# Changing a nanobody's interface with heme oxygenase

The target was a bacterial staphylobilin-producing heme oxygenase.

Target sequence: MYLTINRFKVRPGQEAAFEEIWQNRESKLPDMDGFVEFHLFRGATTEEATIYLSHTLWRDKAAFDGWAKSQNFRGSHKGVRDHGTIYLGPPELEIYDSVQRISAKG

Starting nanobody, numbered sequentially along the chain: QLQLVESGGGLVQAGGSLRLSCTASGSTYSIGWFRQGPGKEREFVAVIVLFFPLLYYVDSVKGRFTISRDNAKNTLYLQMNSLKSEDTAVYYCAAKDFNDANRRYWGKGTRVTVSS

Structure prediction before any mutation:
Amino acid sequence: MYLTINRFKVRPGQEAAFEEIWQNRESKLPDMDGFVEFHLFRGATTEEATIYLSHTLWRDKAAFDGWAKSQNFRGSHKGVRDHGTIYLGPPELEIYDSVQRISAKG
Amino acid sequence: QLQLVESGGGLVQAGGSLRLSCTASGSTYSIGWFRQGPGKEREFVAVIVLFFPLLYYVDSVKGRFTISRDNAKNTLYLQMNSLKSEDTAVYYCAAKDFNDANRRYWGKGTRVTVSS
Repeated sequence: MYLTINRFKVRPGQEAAFEEIWQNRESKLPDMDGFVEFHLFRGATTEEATIYLSHTLWRDKAAFDGWAKSQNFRGSHKGVRDHGTIYLGPPELEIYDSVQRISAKG
Repeated sequence: QLQLVESGGGLVQAGGSLRLSCTASGSTYSIGWFRQGPGKEREFVAVIVLFFPLLYYVDSVKGRFTISRDNAKNTLYLQMNSLKSEDTAVYYCAAKDFNDANRRYWGKGTRVTVSS
């Protein structure tokens, strides 16, 4: 299992706007080869920020690489909006390999 | 290793325009610009995150700078308009690839000097 996380710092008061963008953007993930699971997690809100994690689980690195390559060859950024009123900075990518997996049921 | 080559820096009068380019040697998760002014720490300017896609600019350049890319050439551009003396800096292309999310790759920088 190969886990990719994007960490977002969202300005206090912009949580609904952030969540709306994200809920609409991930509609094609279920069709991707090797996609396993996606969650968008919201952390506690502080005076400085609300931290969000997009948690995407892939079968393996090759599945993620295939998806990532397709994103790099999409057209220009036409239609992409500046989200600076929502974010305190650029998101950070974190990547993990699974070293232990325990599922419900015994 | 991801390699980044900047070009397009120079001397320009306040109110003028300049376009920077950055060519990347491989696929990127994000690619953008940082700058370091005289006696200052390196600061974020603008980024494209290709995963979403998402554009983000630091507040001081919004409405004046435009980031864009040519996917066929794997080249990032920064169009800088209405330049101010405080925009004087060495501009660095910076990127993350998908192999090591904790590592940011840097170009050597291109100098922009805005004269009053």

All structures and effects on binding described here were computed, not measured.

## The hydrophobic loop and its surroundings

The first variant, containing P53R, L54I and A101L, was predicted to bind more loosely than its parent, the starting nanobody. In the parent, L54 lay against target H83, Y87 and P91, A101 touched target L93 and I95, and P53 had no stable partner. The variant could not be placed reliably on the target, so its contacts offered no explanation and no single change could be blamed. All were dropped.

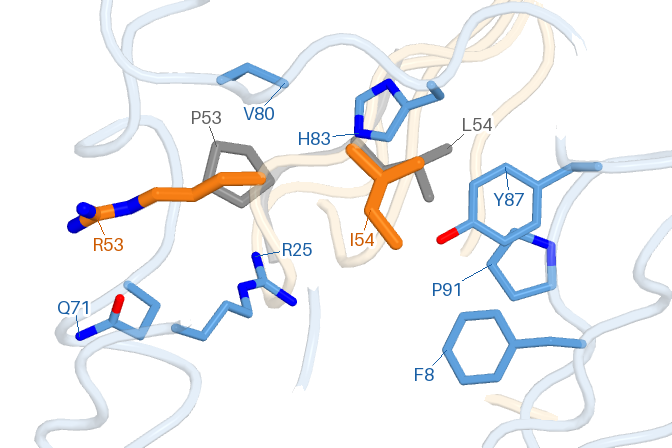
L54I and P53R near target F8, R25, H83, Y87 and P91, with old side chains in gray, new ones in orange and target residues in blue. Throughout, dashed lines are the polar contacts of just the one model drawn; the text counts only contacts that most of the models share.

The predicted consequence of F52L, L55I and A101V was roughly preserved binding. The smaller L52 still reached target F8 and W22 but no longer N6. I55 kept the backbone hydrogen bond to target H83 and touched G79 as well as V80, while V101 met the same residues as alanine had. These swaps among nonpolar side chains appeared tolerable as a group, but the parent was retained.

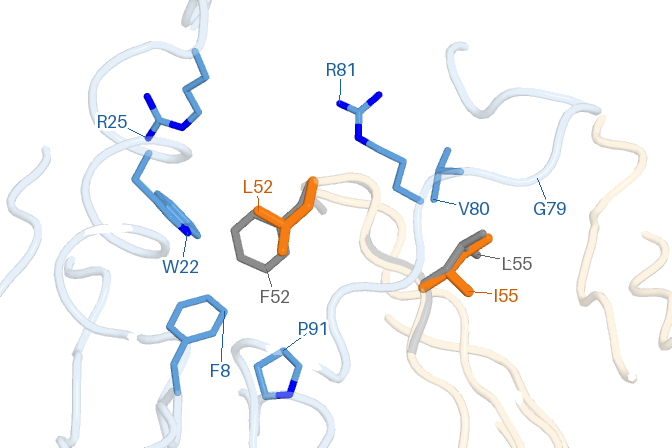
L55I and F52L with target F8, W22, G79 and V80.

With Y29S, L50S and A101M in place, the binder underperformed the parent in the prediction. Y29 had hydrogen-bonded to target N6 and rested against N6 and L93, whereas L50 had only grazed target Q71 and N72. No dependable model of the new complex emerged. Losing the tyrosine ring was a plausible cost, but it could not be separated from the other changes, and none was kept.

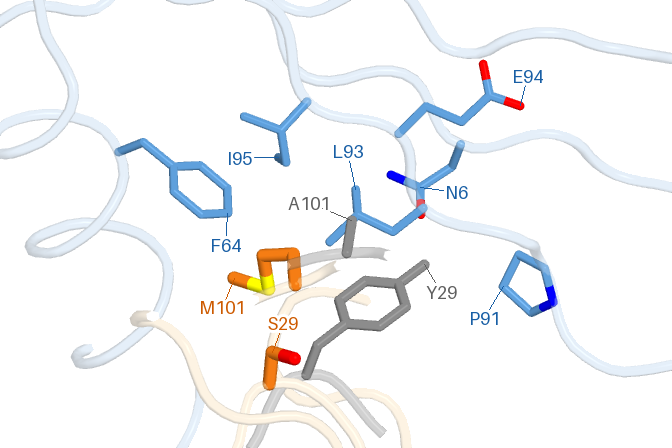
A101M and Y29S with target N6, F64, L93 and I95.

In the variant combining F51L, P53L and N102Q, modelled engagement with the target intensified. F51 had contacted target N6 and W67; L51 instead met W67 and Q71, and its backbone hydrogen-bonded to target R74. L53 settled against target R74 and H77, where proline had made no lasting contact. Position 102 had no steady partner before or after.

Elsewhere, binder F52 reached target P91 and binder I67 formed a backbone hydrogen bond with target G79, although the salt bridge from binder K96 to target E92 disappeared. Proline restricts the backbone, so replacing it may have helped the loop fit, but the gain belonged to the changes as a set. This variant became the parent.

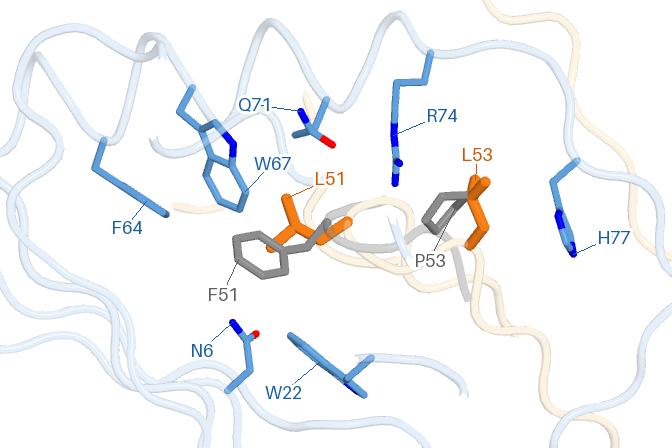
F51L and P53L with target N6, W67, Q71, R74 and H77.

## Around target P90, L93 and F64

The V49I mutant was expected to bind less avidly than the parent. Both side chains touched target P91, and the losses appeared elsewhere: binder F52 left P91, while binder L55 and I67 lost their packing and hydrogen bond, respectively, with target G79. The extra carbon may have nudged the neighbouring loop out of a snug fit. Valine stayed.

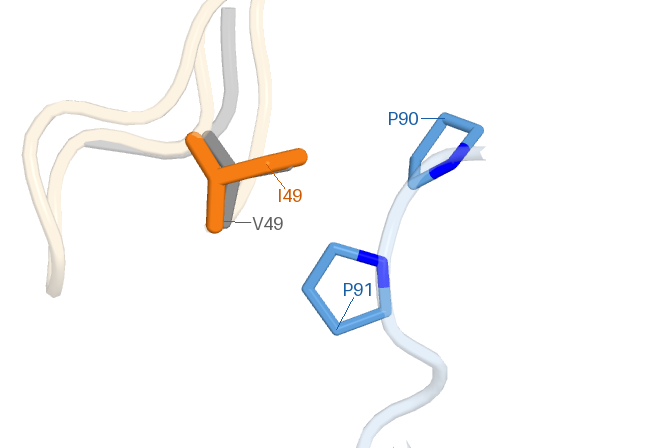
V49I beside target P90 and P91.

A101P left the nanobody a stronger predicted binder. In the parent, alanine touched only target L93, whereas proline covered both L93 and I95. Binder L54 meanwhile lost contact with target H83. The compact ring probably suited the hydrophobic patch, and it may also have steadied its own loop. A101P was carried forward into the new parent.

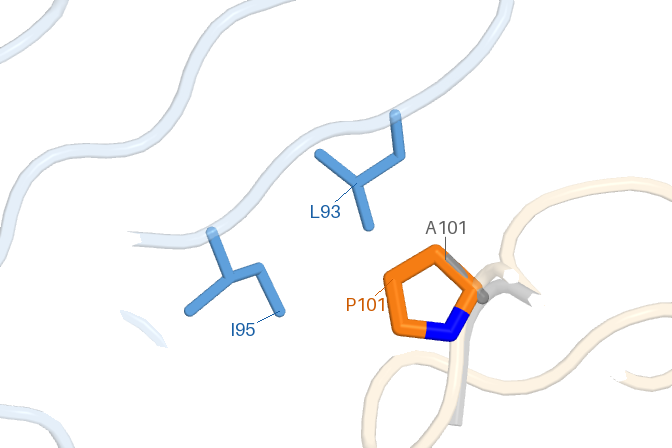
A101P beside target L93 and I95.

The sequence containing Y29N, L53G and Y56T was computed to bind far more loosely. In the parent, Y29 engaged target N6, E92 and L93, L53 leaned on target R81, and Y56 spread across target G84, L88, G89 and P90. Each replacement removed nonpolar bulk, which could have stripped packing from several places at once. The variant had no trustworthy bound arrangement to confirm this, and it was discarded.

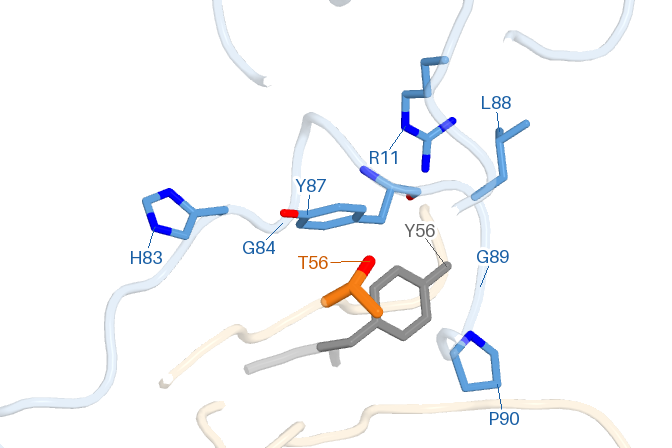
Y56T with target H83, G84, Y87, L88, G89 and P90.

F98L had weakened binding as its modelled consequence. Phenylalanine spanned F64 and A68 on a target helix, but leucine reached only F64. Binder L51 picked up target A68 and binder Y29 gained packing and a hydrogen bond at target P91, while binder Y56 lost target L88. The new contacts apparently did not make up for the broad aromatic ring, so F98 remained.

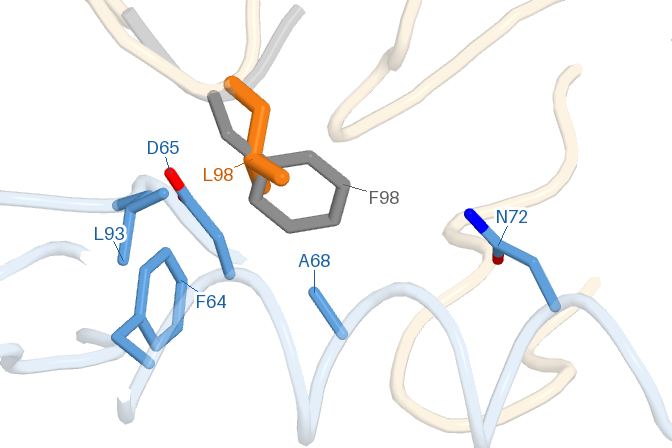
F98L with target F64, D65, A68, N72 and L93.

With Y29F in place, the binder fell short of the parent in predicted affinity. Removing the hydroxyl eliminated the hydrogen bond to target N6, and the ring gave up N6 and E92 to lie on target P91 and L93. Small packing gains at binder V49 and L54 did not compensate. The hydroxyl seemed to help orient the ring toward a polar partner, and tyrosine was kept.

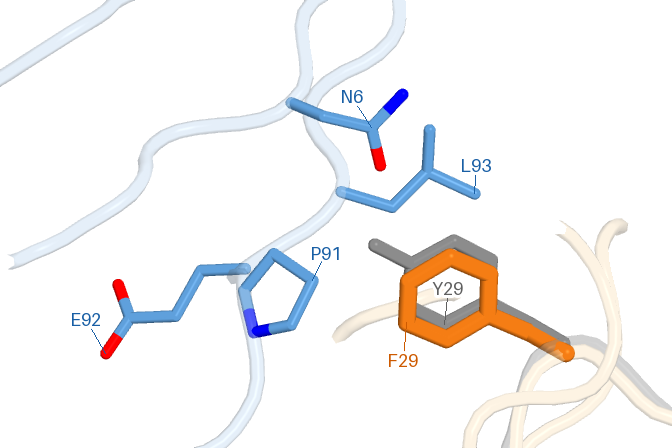
Y29F with target N6, P91, E92 and L93.

## Along the target stretch from R74 to P91

The L54E variant's computed engagement remained about steady. Leucine's packing against target Y87 and P91 gave way to a salt bridge with target R81 and a hydrogen bond to H83. The nanobody shifted, bringing its F44 onto target G89 and P90 and its L51 onto target A68. It also lost the hydrogen bonds from its T28 to target N72 and from its Y29 to target N6. Gains and losses appeared to cancel, and the change was not adopted.

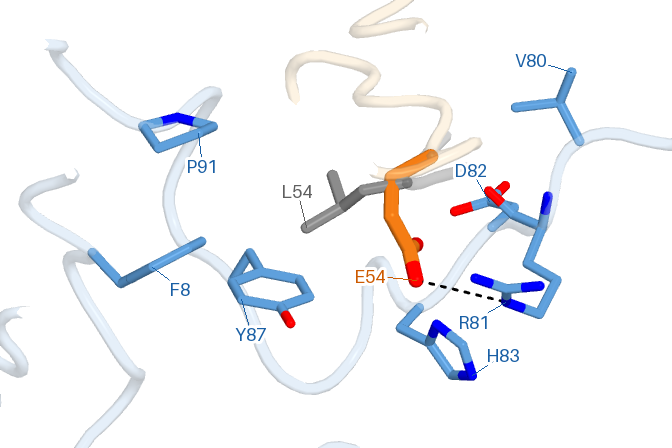
L54E with target R81, H83, Y87 and P91.

The L55I mutant was expected to bind much as the parent did. Leucine only brushed target G79 and R81 through H83. With isoleucine, the backbone at this position hydrogen-bonded to target H83, binder L54 regained H83, and binder T66 met target V80. These additions brought no clear benefit, suggesting that the branching of this side chain mattered little. L55 stayed.

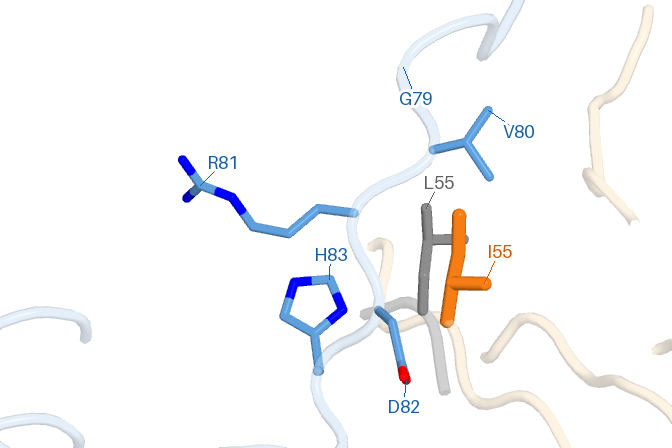
L55I with target G79, V80, R81, D82 and H83.

L53E left the nanobody an about equally good binder in the prediction. Leucine had rested on target R81, whereas glutamate lay along target R74 and H77, forming a salt bridge with the former and a hydrogen bond with the latter. Binder L54 gained target H83, but binder T28 lost its bond to target N72. Pulling a charged group out of water carries a cost, which the new pairing may only just have repaid. The parent was unchanged.

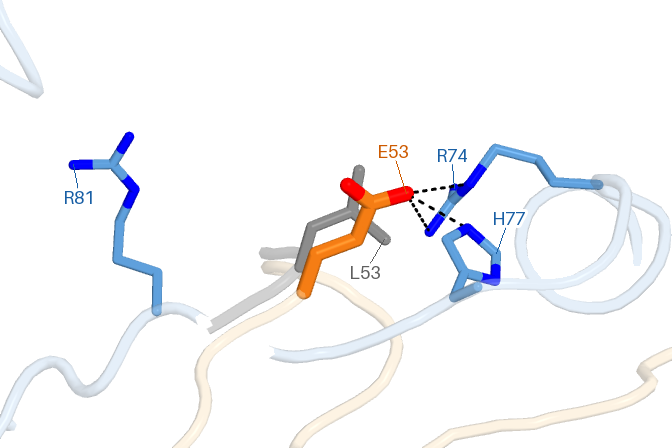
L53E with target R74, H77 and R81.

The sequence containing Y56F was predicted to bind more tightly. The ring kept target G84, G89 and P90, gave up L88, and added H83, Y87 and P91. Nearby, binder V49 reached target P90 and binder L54 recovered target H83. Unlike Y29, this tyrosine had made no hydrogen bond to the target, so shedding its hydroxyl probably let the ring settle closer to the loop at little cost. This variant became the parent.

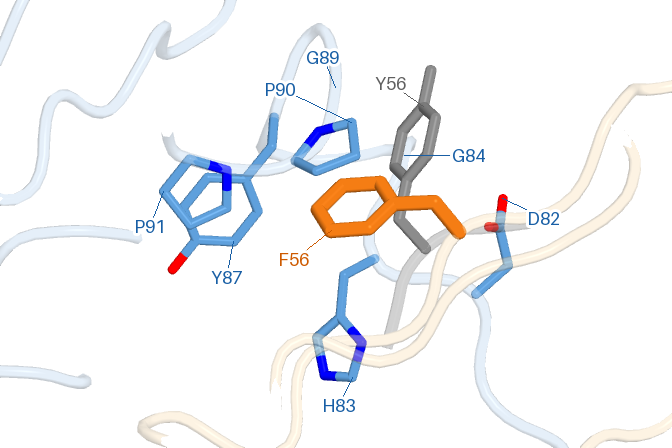
Y56F with target H83, G84, Y87, G89, P90 and P91.

When L54E was made in this parent, the computed consequence was greatly weakened binding. Glutamate touched and hydrogen-bonded to target H83 but gave up leucine's contacts with Y87 and P91, and it formed no salt bridge to target R81. The nanobody shifted again, detaching its T28 from target N72 and its Y29 from target N6.

A change that had been neutral beside Y56 was therefore costly beside F56. The unpaired charge may have been responsible, or the closer hydrophobic cluster may have had more to lose. L54 was retained.

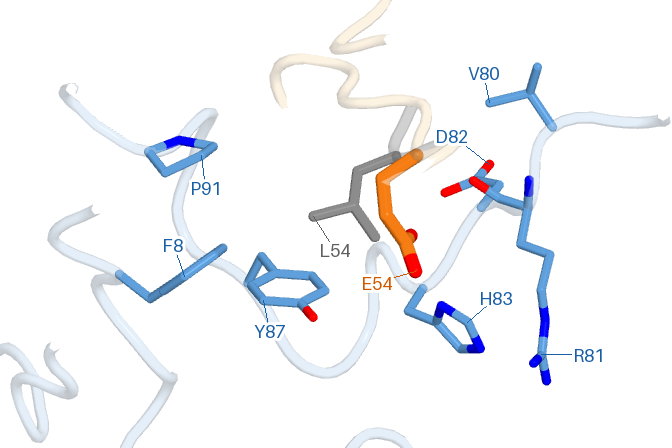
L54E with target F8, R81, H83, Y87 and P91.

## Target N72 and the wider interface

With T28H in place, the binder was predicted to underperform the parent by a wide margin. T28 had hydrogen-bonded through its backbone to target N72, while histidine found no stable partner. Neighbouring binder Y29 lost target N6 and E92, although binder L51 and F98 gained target A68 and L93, respectively. The larger ring may have disturbed the local backbone. Similar losses had been tolerated in the first L54E variant, however, so the contacts did not fully explain the size of the drop. Threonine stayed.

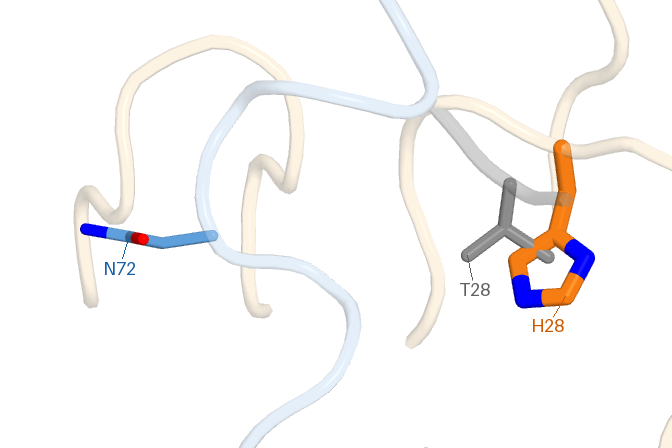
T28H beside target N72.

In the variant combining L54E, F56Y and F98L, modelled engagement faded sharply. E54 exchanged leucine's packing for a hydrogen bond to target H83, and Y56 lacked phenylalanine's contacts with target H83 and G84. L98 held both target F64 and A68 this time. Binder T28 lost target N72 and binder V49 lost target P90, while gains included a backbone hydrogen bond from binder L53 to target R81. The result agreed with the earlier preferences for L54, F56 and F98, though each change's share was unknown, and the parent was kept.

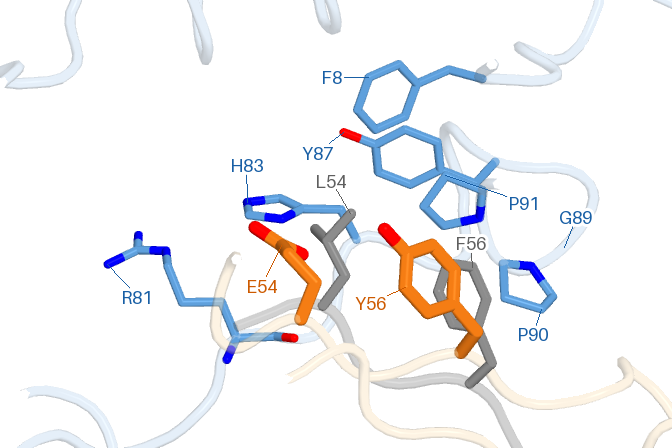
F56Y and L54E with target R81, H83, Y87, G89, P90 and P91.

## The interface as a whole

The best design carried F51L, P53L, Y56F, A101P and N102Q, and its predicted binding was far better than that of the starting nanobody, with a confidently modelled interface.

Final sequence: QLQLVESGGGLVQAGGSLRLSCTASGSTYSIGWFRQGPGKEREFVAVIVLLFLLLFYVDSVKGRFTISRDNAKNTLYLQMNSLKSEDTAVYYCAAKDFNDPQRRYWGKGTRVTVSS

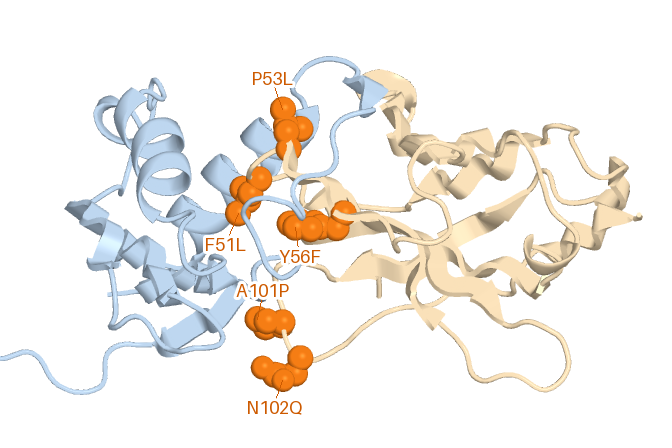
The whole final complex, with the target in pale blue, the binder in pale orange and the side chains that differ from the start as orange spheres.

The predictions favored a closely fitted hydrophobic centre. Binder V49, L54 and F56 covered the target loop around Y87, P90 and P91, while binder F52 reached target F8 and W22. Valine was preferred to isoleucine at 49, and phenylalanine to tyrosine at 56. Leucines at 51 and 53 were favored as part of a set, although 53 also accepted glutamate near target R74 and H77, and 55 accepted either leucine or isoleucine.

Around that centre, the predictions favored threonine at binder position 28, a tyrosine at 29 able to hydrogen-bond to target N6, an aromatic ring at 98 against target F64 and A68, and proline at 101 against target L93 and I95. They argued against histidine at 28, against trimming Y29 or F98, against shrinking several packing side chains at once, and against a negative charge at 54 once F56 was in place.